# Designing a minibinder against a DUF4439 domain-containing protein

The target was a DUF4439 domain-containing protein from Actinopolyspora.

Target sequence: MSSAELSENGERALKRALGSEHAAVWLYGLAKAFAADSGVVSAVDEGISAHRDHRDRTRRVLRGAGSTPPPADPAYQPPESVTDQTSAVHALVAAEQDCSVGWLAVLERSENRRLSQLALDCLTGAATRATTLRLEIGEQPSFPAFPGRT

Starting binder: MKLKKEEVLKRIEEIKEKFEKRSEKGIKKLTDEEKEFLEEVADEYLDDELAKKFKKKFQELVDKKEPPLVLAYIGVLLEIIEAR

Predicted starting complex, target first:
């Protein structure tokens, strides 16, 4: 296993990914109050657990590299007011898309195999959770054809 | 792999579109050729350990016969390649 050393660009990307994980933990907590259908409740519970794990692992990588992990903000803004299950799920899908962007950036800049594996796990997990959430509220599971293309 | 990045991306897009259309009609399987190509792409663009991890999870999703999740996974591969 190589050292925990990070490049400056890798460290910056990892801090941004941690920020997206902080936002996801907060938004899943908000969404939990609006989850009603059993499939949505299950997806929310699994997502809370996943994002707390990703947050904790990311903090450990940063501390292991001699970096100070940024703290969570007190609150986060969803893309629309969260007033029901559908708007809650939309907020979670947006949070997962933000996580995907962050972890792709980490993967691009990582020279550490363990960090690359973490980034891939988080990236693929974000994509599948977003898809599952859309399906649970009867929306088309299509993802953007490609980021920044449509 | 002998294809240029642009050709690889176009072929992945074609596989994604064709599979999505078939899945709308209830077909839940990638063809062997489609699957082999996507695995070859993973081997080409990811290091050995990353490729192994990607292919193992991809196979699990294919075996579960849930096309939306398989399509999401193909989308992730596409994003990774575009970024490189």
């Amino acid at each position: 296993m190589s050292s925990a050393e990070l490049s400056e660009n890798g460290e910056r990307a990892l801090k941004r990914a941690l920020g997206s994980e902080h936002a996801a933990v907060w938004l899943y907590g908000l969404a939990k109050a609006f989850a009603a259908d059993s499939g949505v409740v299950s997806a929310v519970d699994e997502g809370i657990s996943a994002h707390r794990d990703h947050r904790d692992r990311t903090r450990r990588v940063l501390r292991g590299a001699g970096s100070t992990p940024p703290p969570a903000d007190p609150a986060y803004q969803p893309p629309e007011s969260v007033t029901d299950q559908t708007s809650a799920v939309h907020a979670l899908v947006a949070a997962e898309q933000d996580c995907s962007v962050g972890w792709l950036a980490v993967l691009e800049r990582s020279e550490n195999r363990r960090l690359s594996q973490l980034a891939l796990d988080c990236l693929t997990g974000a994509a599948t959770r977003a898809t599952t959430l859309r399906l649970e509220i009867g929306e088309q599971p299509s993802f953007p054809a490609f980021p920044g293309r449509t | 792999m002998k294809l240029k990045k642009e050709e690889v991306l176009k072929r992945i897009e074609e596989i994604k579109e064709k599979f999505e259309k078939r899945s709308e009609k209830g077909i839940k399987k990638l063809t062997d050729e489609e699957k082999e190509f996507l695995e070859e792409v993973a081997d080409e663009y990811l290091d050995d350990e990353l490729a192994k991890k990607f292919k193992k999870k991809f196979q699990e999703l294919v075996d579960k016969k849930e096309p939306p999740l398989v399509l999401a996974y193909i989308g992730v591969l596409l994003e990774i390649i575009e970024a490189r």

All structures and changes in binding described here were computed, not measured at the bench.

## 1. E13S + E39N

In the starting binder, the first parent, Glu13 grazed target Phe146 and Glu39 had no stable target contact. Next to that parent, the variant was predicted to bind better and was carried forward. Neither Ser13 nor Asn39 engaged the target, so the contacts did not explain the gain, and neither replacement could be credited alone.

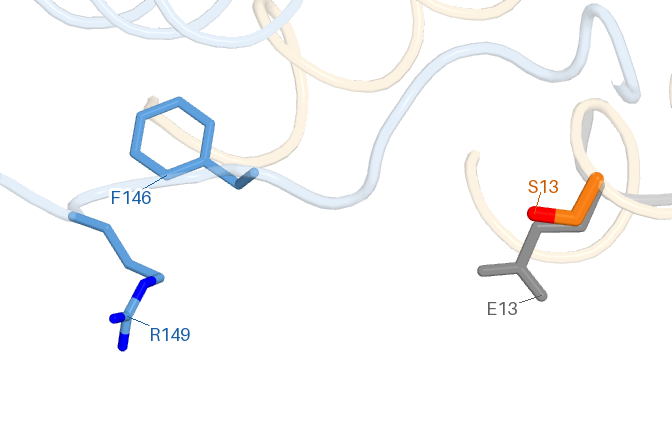
E13S is shown with the old side chain in gray, the new one in orange, and target Phe146 and Arg149 in blue. These views use one predicted model apiece and draw its polar contacts as dashes; a bond that most other predictions lack is treated as absent in the text.

## 2. G75P + E79A

On binder helix 4, Gly75 made no lasting contact, while Glu79 lay against target Phe146 and hydrogen-bonded to its backbone. Versus the parent, predicted binding was far worse. The binder could not be placed reliably. Proline may have distorted the helix, but shortening Glu79 could also have been responsible.

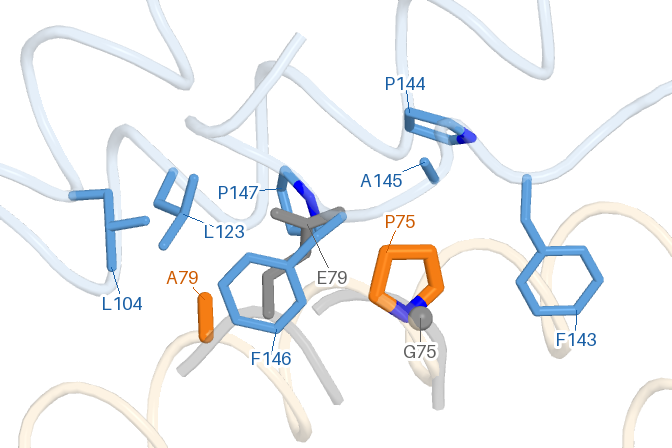
G75P + E79A is shown with target residues including Leu104, Phe143 and Phe146.

## 3. V76M + R84Y

Binder Val76, on helix 4, rested on target Leu123 and Thr124, while the terminal Arg84 had no regular partner. The pair greatly impaired modelled binding. No dependable binding position emerged. Methionine may have been too long for the valine's space, though it was not tested alone.

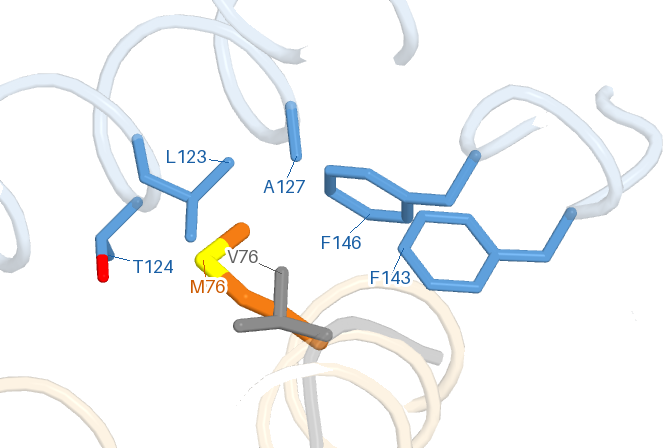
V76M is shown with target Leu123, Thr124, Ala127, Phe143 and Phe146.

## 4. L50Q

Leu50, on binder helix 3, contacted target Ser116, Gln117 and Leu120. Next to the parent, the variant was expected to bind far worse. Gln50 kept only Leu120, and binder Ala72 left target Ala127, although binder Glu49 gained a salt bridge to target Arg113. A polar amide probably covered this patch less well than leucine.

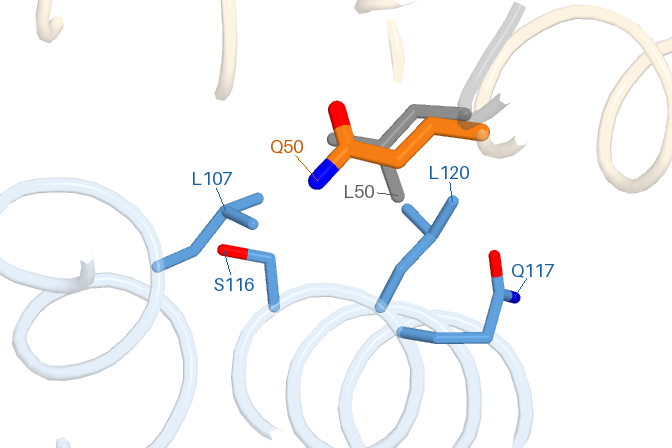
L50Q is shown with target Leu107, Ser116, Gln117 and Leu120.

## 5. Y73R

Tyr73, on binder helix 4, lay across target Thr124 and Thr128. Versus the parent, computed binding was much weaker. Arg73 touched only Thr124, and binder Ala72 again lost target Ala127. A flexible, charged chain apparently could not span both threonines as the flat ring had.

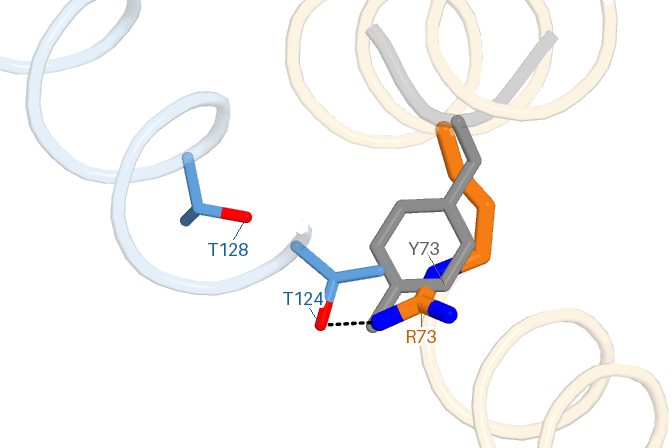
Y73R is shown beside target Thr124 and Thr128.

## 6. P68L

Pro68, early in binder helix 4, sat against target Leu135 and Pro141. The replacement severely impaired predicted binding. With no reliable placement, new contacts could not be read. Proline's compact, rigid ring may have suited this spot better than a larger side chain.

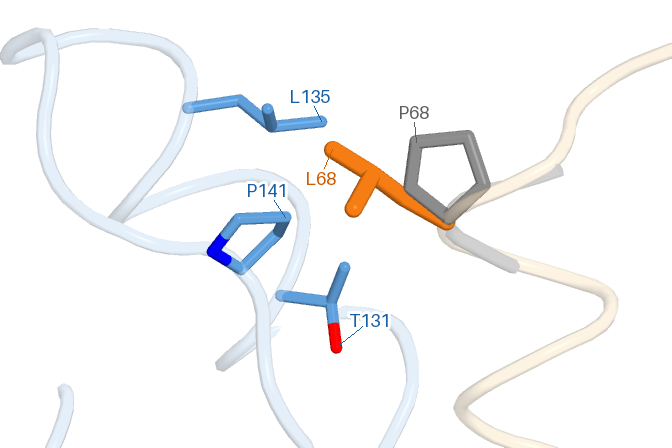
P68L is overlaid on the parent's pose, with target Thr131, Leu135 and Pro141.

## 7. E20D

Glu20, on binder helix 1, brushed target Gln140 and Ser142. Next to the parent, the variant was predicted to bind far worse. Asp20 brushed only Ser142, and binder Glu49 came against target Arg113. Shorter reach toward the target loop may have mattered, but such faint contacts hardly explained so large a loss.

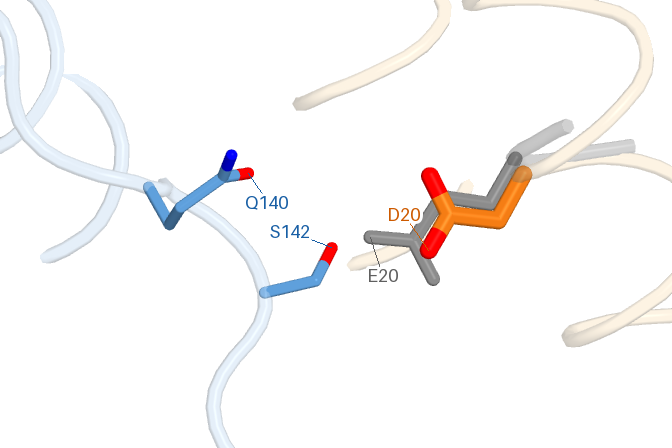
E20D is shown near target Gln140 and Ser142.

## 8. I80S

Ile80, on binder helix 4, nestled against target Leu107 and Leu123. Versus the parent, modelled binding was far poorer. The variant had no well-defined position on the target. Small, polar serine probably left the two leucines without a hydrophobic partner.

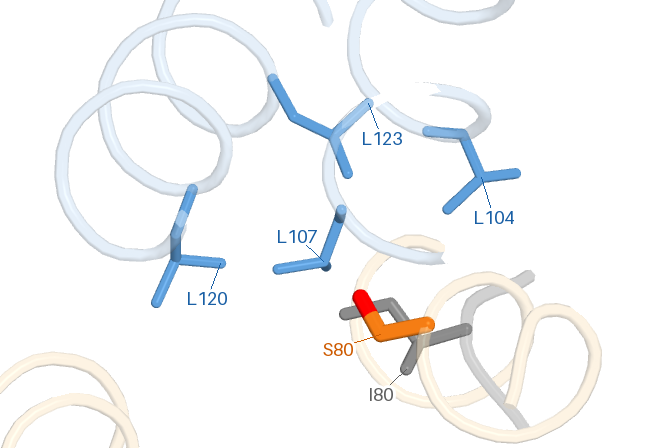
I80S is shown among target Leu104, Leu107, Leu120 and Leu123.

## 9. Y73K + E79D

Binder Tyr73 covered target Thr124 and Thr128, and binder Glu79 held target Phe146. Together the replacements sharply reduced predicted binding. Lys73 kept only Thr124, while Asp79 touched target Leu104 and Phe146 and hydrogen-bonded to the Gly148 backbone. Binder Val76 and Ile80 lost target Thr124 and Leu123, respectively. Losing the ring probably contributed, as in Y73R, though aspartate's share was unknown.

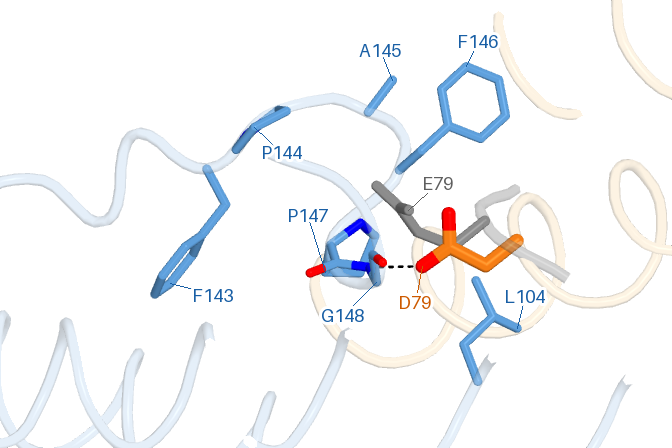
E79D is shown with target residues including Leu104, Phe146 and Gly148.

## 10. E79Y

Binder Glu79, hydrogen-bonded to the backbone of target Phe146, was replaced on its own. Next to the parent, the variant was expected to bind much less well. Tyr79 lay against target Leu104 and Phe146 without that bond, and binder Pro68 lost target Pro141. Added hydrophobic bulk seemed a poor substitute for glutamate's fit to the loop.

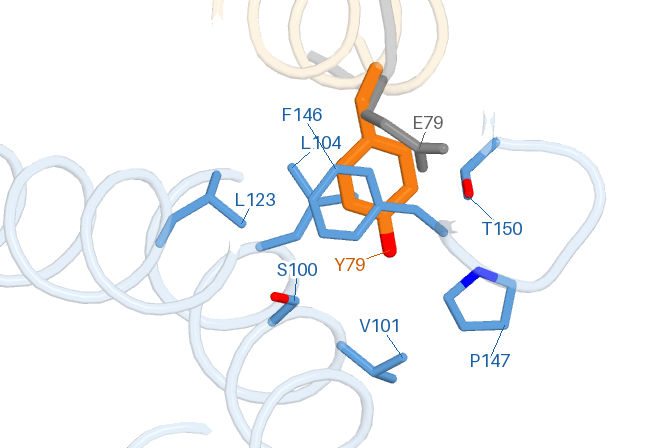
E79Y is shown with target residues including Leu104, Leu123 and Phe146.

## 11. P68L + L69Y

Binder Pro68 touched target Leu135 and Pro141, and its neighbor Leu69 touched target Thr128 and Thr131. Versus the parent, computed binding was far worse. Both new residues kept those partners, Tyr69 added a hydrogen bond to target Thr132, and binder Glu49 met target Arg113. The contacts did not explain the loss, although P68L alone had also fared badly.

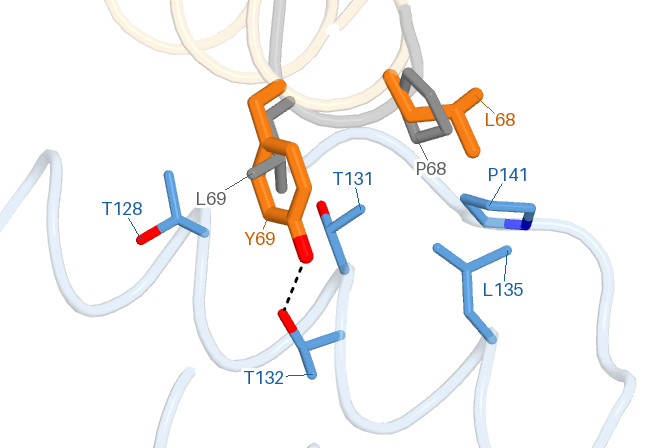
P68L + L69Y is shown with target Thr128, Thr131, Thr132, Leu135 and Pro141.

## 12. E79K

This replacement reversed the charge of binder Glu79, the partner of target Phe146. It greatly impaired predicted binding. Lys79 merely grazed target Leu104, while binder Glu49 picked up target Arg113. Lysine's charged amine cannot accept a hydrogen bond and probably suited the loop backbone less well than a carboxylate.

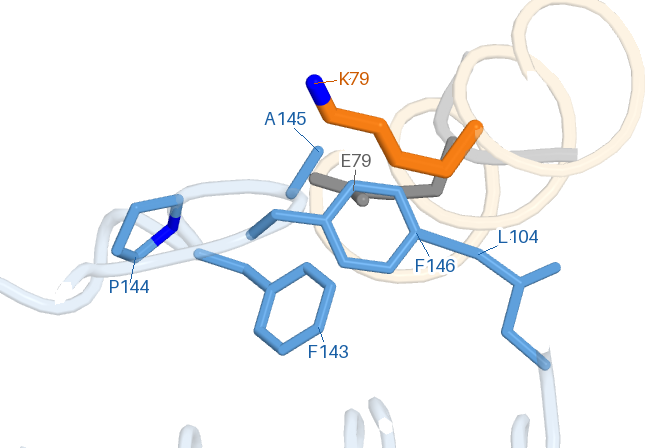
E79K is shown with target Leu104 and Phe143 through Phe146.

## 13. A83S

Ala83, at the end of binder helix 4, sat against target Leu104 and Glu108. Next to the parent, the variant was predicted to bind better, and it became the new parent. Ser83 kept both contacts and hydrogen-bonded to Glu108, while binder Lys53 regained a contact with target Gln117 lost in variant 1. The hydroxyl probably helped by reaching the carboxylate with little added bulk.

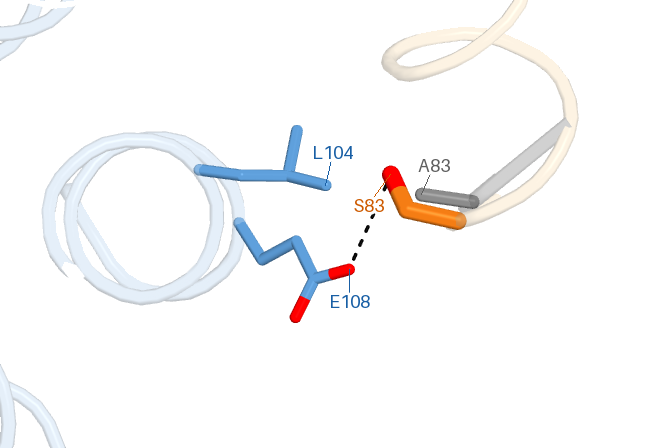
A83S is shown beside target Leu104 and Glu108.

## 14. E79K

In the Ser83 parent, binder Glu79 rested on target Phe143 and Phe146. Versus this parent, E79K was predicted to bind far worse. Lys79 touched target Leu104, Phe146 and Pro147, but binder Ser83 lost Leu104 and binder Lys53 lost target Gln117. Lysine again seemed a poor match, perhaps here displacing its neighbor from Leu104.

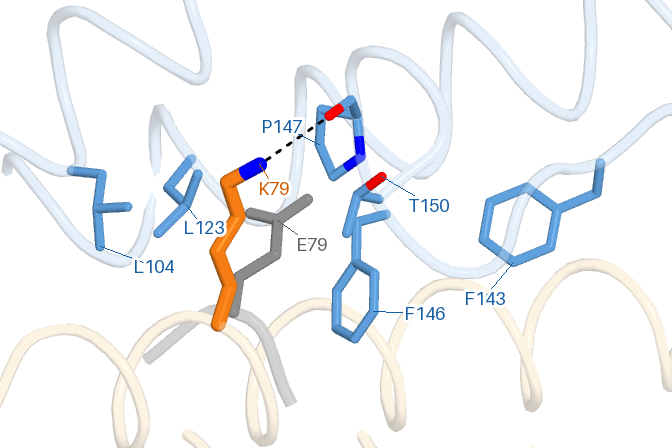
E79K is shown with target residues including Leu104, Phe146 and Pro147.

## 15. F37V + E79R

Phe37, on binder helix 2, had no persistent target contact, while Glu79 met target Phe143 and Phe146. The pair impaired modelled binding. Val37 stayed out of the interface, and Arg79 traded the phenylalanines for target Leu104 and a hydrogen bond to Ser100. Leaving the loop may have been costly, though F37V could also have loosened the binder's own packing.

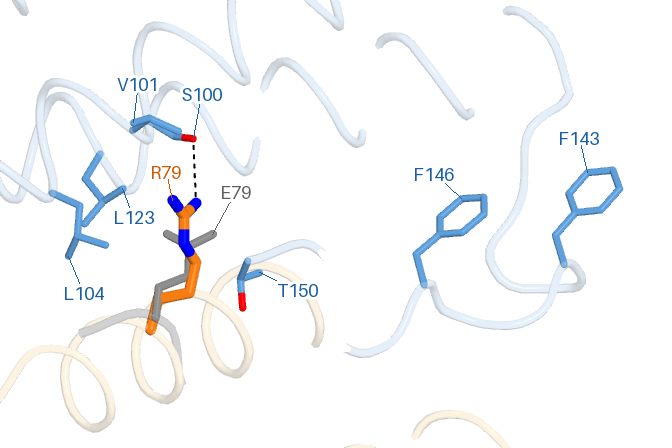
E79R is shown with target residues including Ser100, Leu104 and Phe146.

## 16. K10E

Lys10, on binder helix 1, did not engage the target. Next to the parent, the variant was expected to bind about equally well, and it was not kept. Glu10 made no stable contact either, which probably explained why the charge reversal was tolerated.

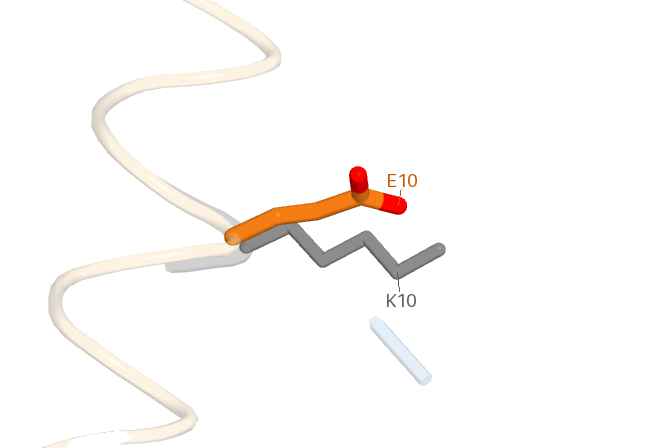
K10E is shown with no target residue near enough to draw.

## 17. G75F + E79A

Binder Gly75 skimmed target Phe143 and Phe146, and binder Glu79 contacted both more fully. Versus the parent, computed binding was far worse. Phe75 pressed on target Phe143 and Pro144, Ala79 only brushed target Leu104 and Phe146, and binder Pro68 lost target Pro141. The ring may have shifted the loop, but removing glutamate was also a plausible cause.

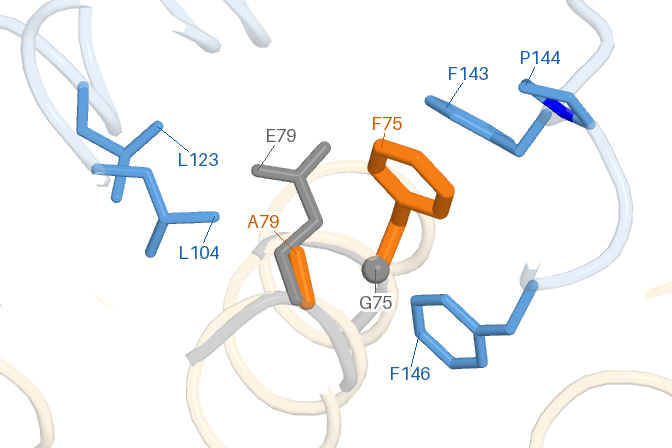
G75F + E79A is shown with target residues including Phe143, Pro144 and Phe146.

## 18. L69A + E82D

On binder helix 4, Leu69 covered target Thr128 and Thr131, while Glu82 lightly touched target Phe146 through Arg149. The replacements strongly impaired predicted binding. Ala69 only grazed Thr128, and Asp82 lost contact. Binder Pro68, Tyr73 and Ile80 also lost partners, suggesting that one or both shortened side chains had unseated the helix.

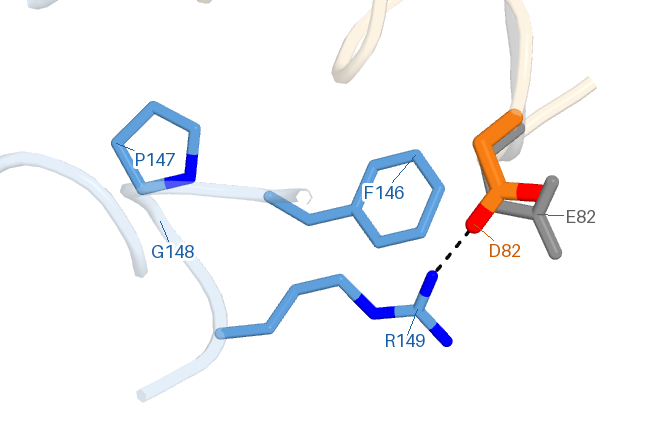
E82D is shown with target Phe146 through Arg149.

## 19. L50N + E79L

Binder Leu50 lay on target Ser116, Gln117 and Leu120, and binder Glu79 on target Phe143 and Phe146. Next to the parent, the variant was predicted to bind worse. Asn50 kept its partners, now hydrogen-bonding to Ser116, and Leu79 added target Leu104 and Pro144. However, binder Lys53 lost target Gln117 and binder Ile80 lost target Leu123, which may have outweighed the local gains.

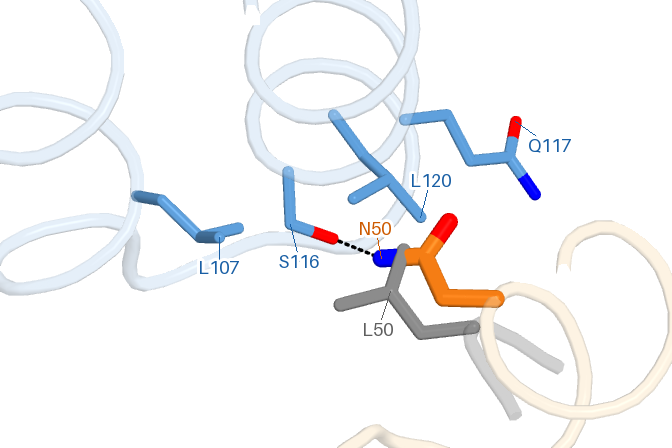
L50N is shown with target Leu107, Ser116, Gln117 and Leu120.

## Final design

The best design was variant 13, which carried E13S + E39N + A83S and was predicted to bind far better than the start, with a confidently modelled interface.

Final binder: MKLKKEEVLKRISEIKEKFEKRSEKGIKKLTDEEKEFLNEVADEYLDDELAKKFKKKFQELVDKKEPPLVLAYIGVLLEIIESR

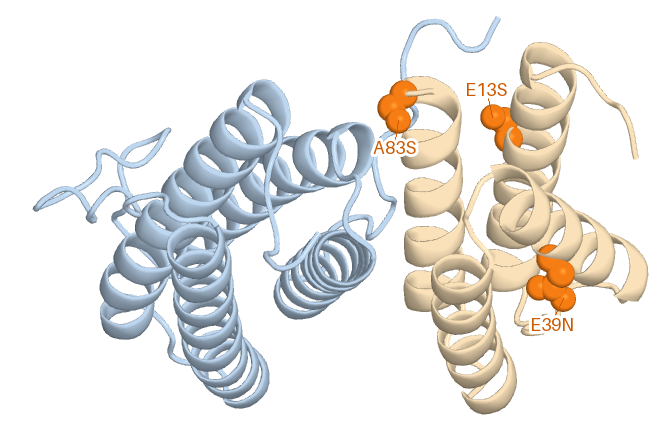
The final complex is shown with the target in pale blue, the binder in pale orange, and side chains changed from the start as orange spheres.

## What the predictions favored

The predictions favored a closely fitted, mostly hydrophobic face on binder helix 4. Compact Pro68 met target Leu135 and Pro141, Leu69 and aromatic Tyr73 covered the target's threonines, and small Ala72 sat on target Ala127. Branched Val76 and Ile80 lay around target Leu123. On binder helix 3, nonpolar Leu50 and Phe54 covered target Leu120, while Lys53 and Lys57 formed salt bridges with target Asp121.

Among polar binder residues, the predictions favored a small hydrogen-bond donor at 83, facing target Glu108, and glutamate over aspartate at 20. They also favored glutamate at 79, beside target Phe143 and Phe146: every variant replacing it fared worse, although only tyrosine and lysine were tested alone. Ser13 and Asn39 were supported only as a pair.

The predictions argued against polar or charged replacements at binder positions 50, 73 and 80, and against leucine at 68. Paired replacements also cast doubt on proline or bulk at 75, a longer chain at 76, and shorter ones at 69 and 82. New contacts alone were a poor guide, since several variants gained them and still lost predicted affinity.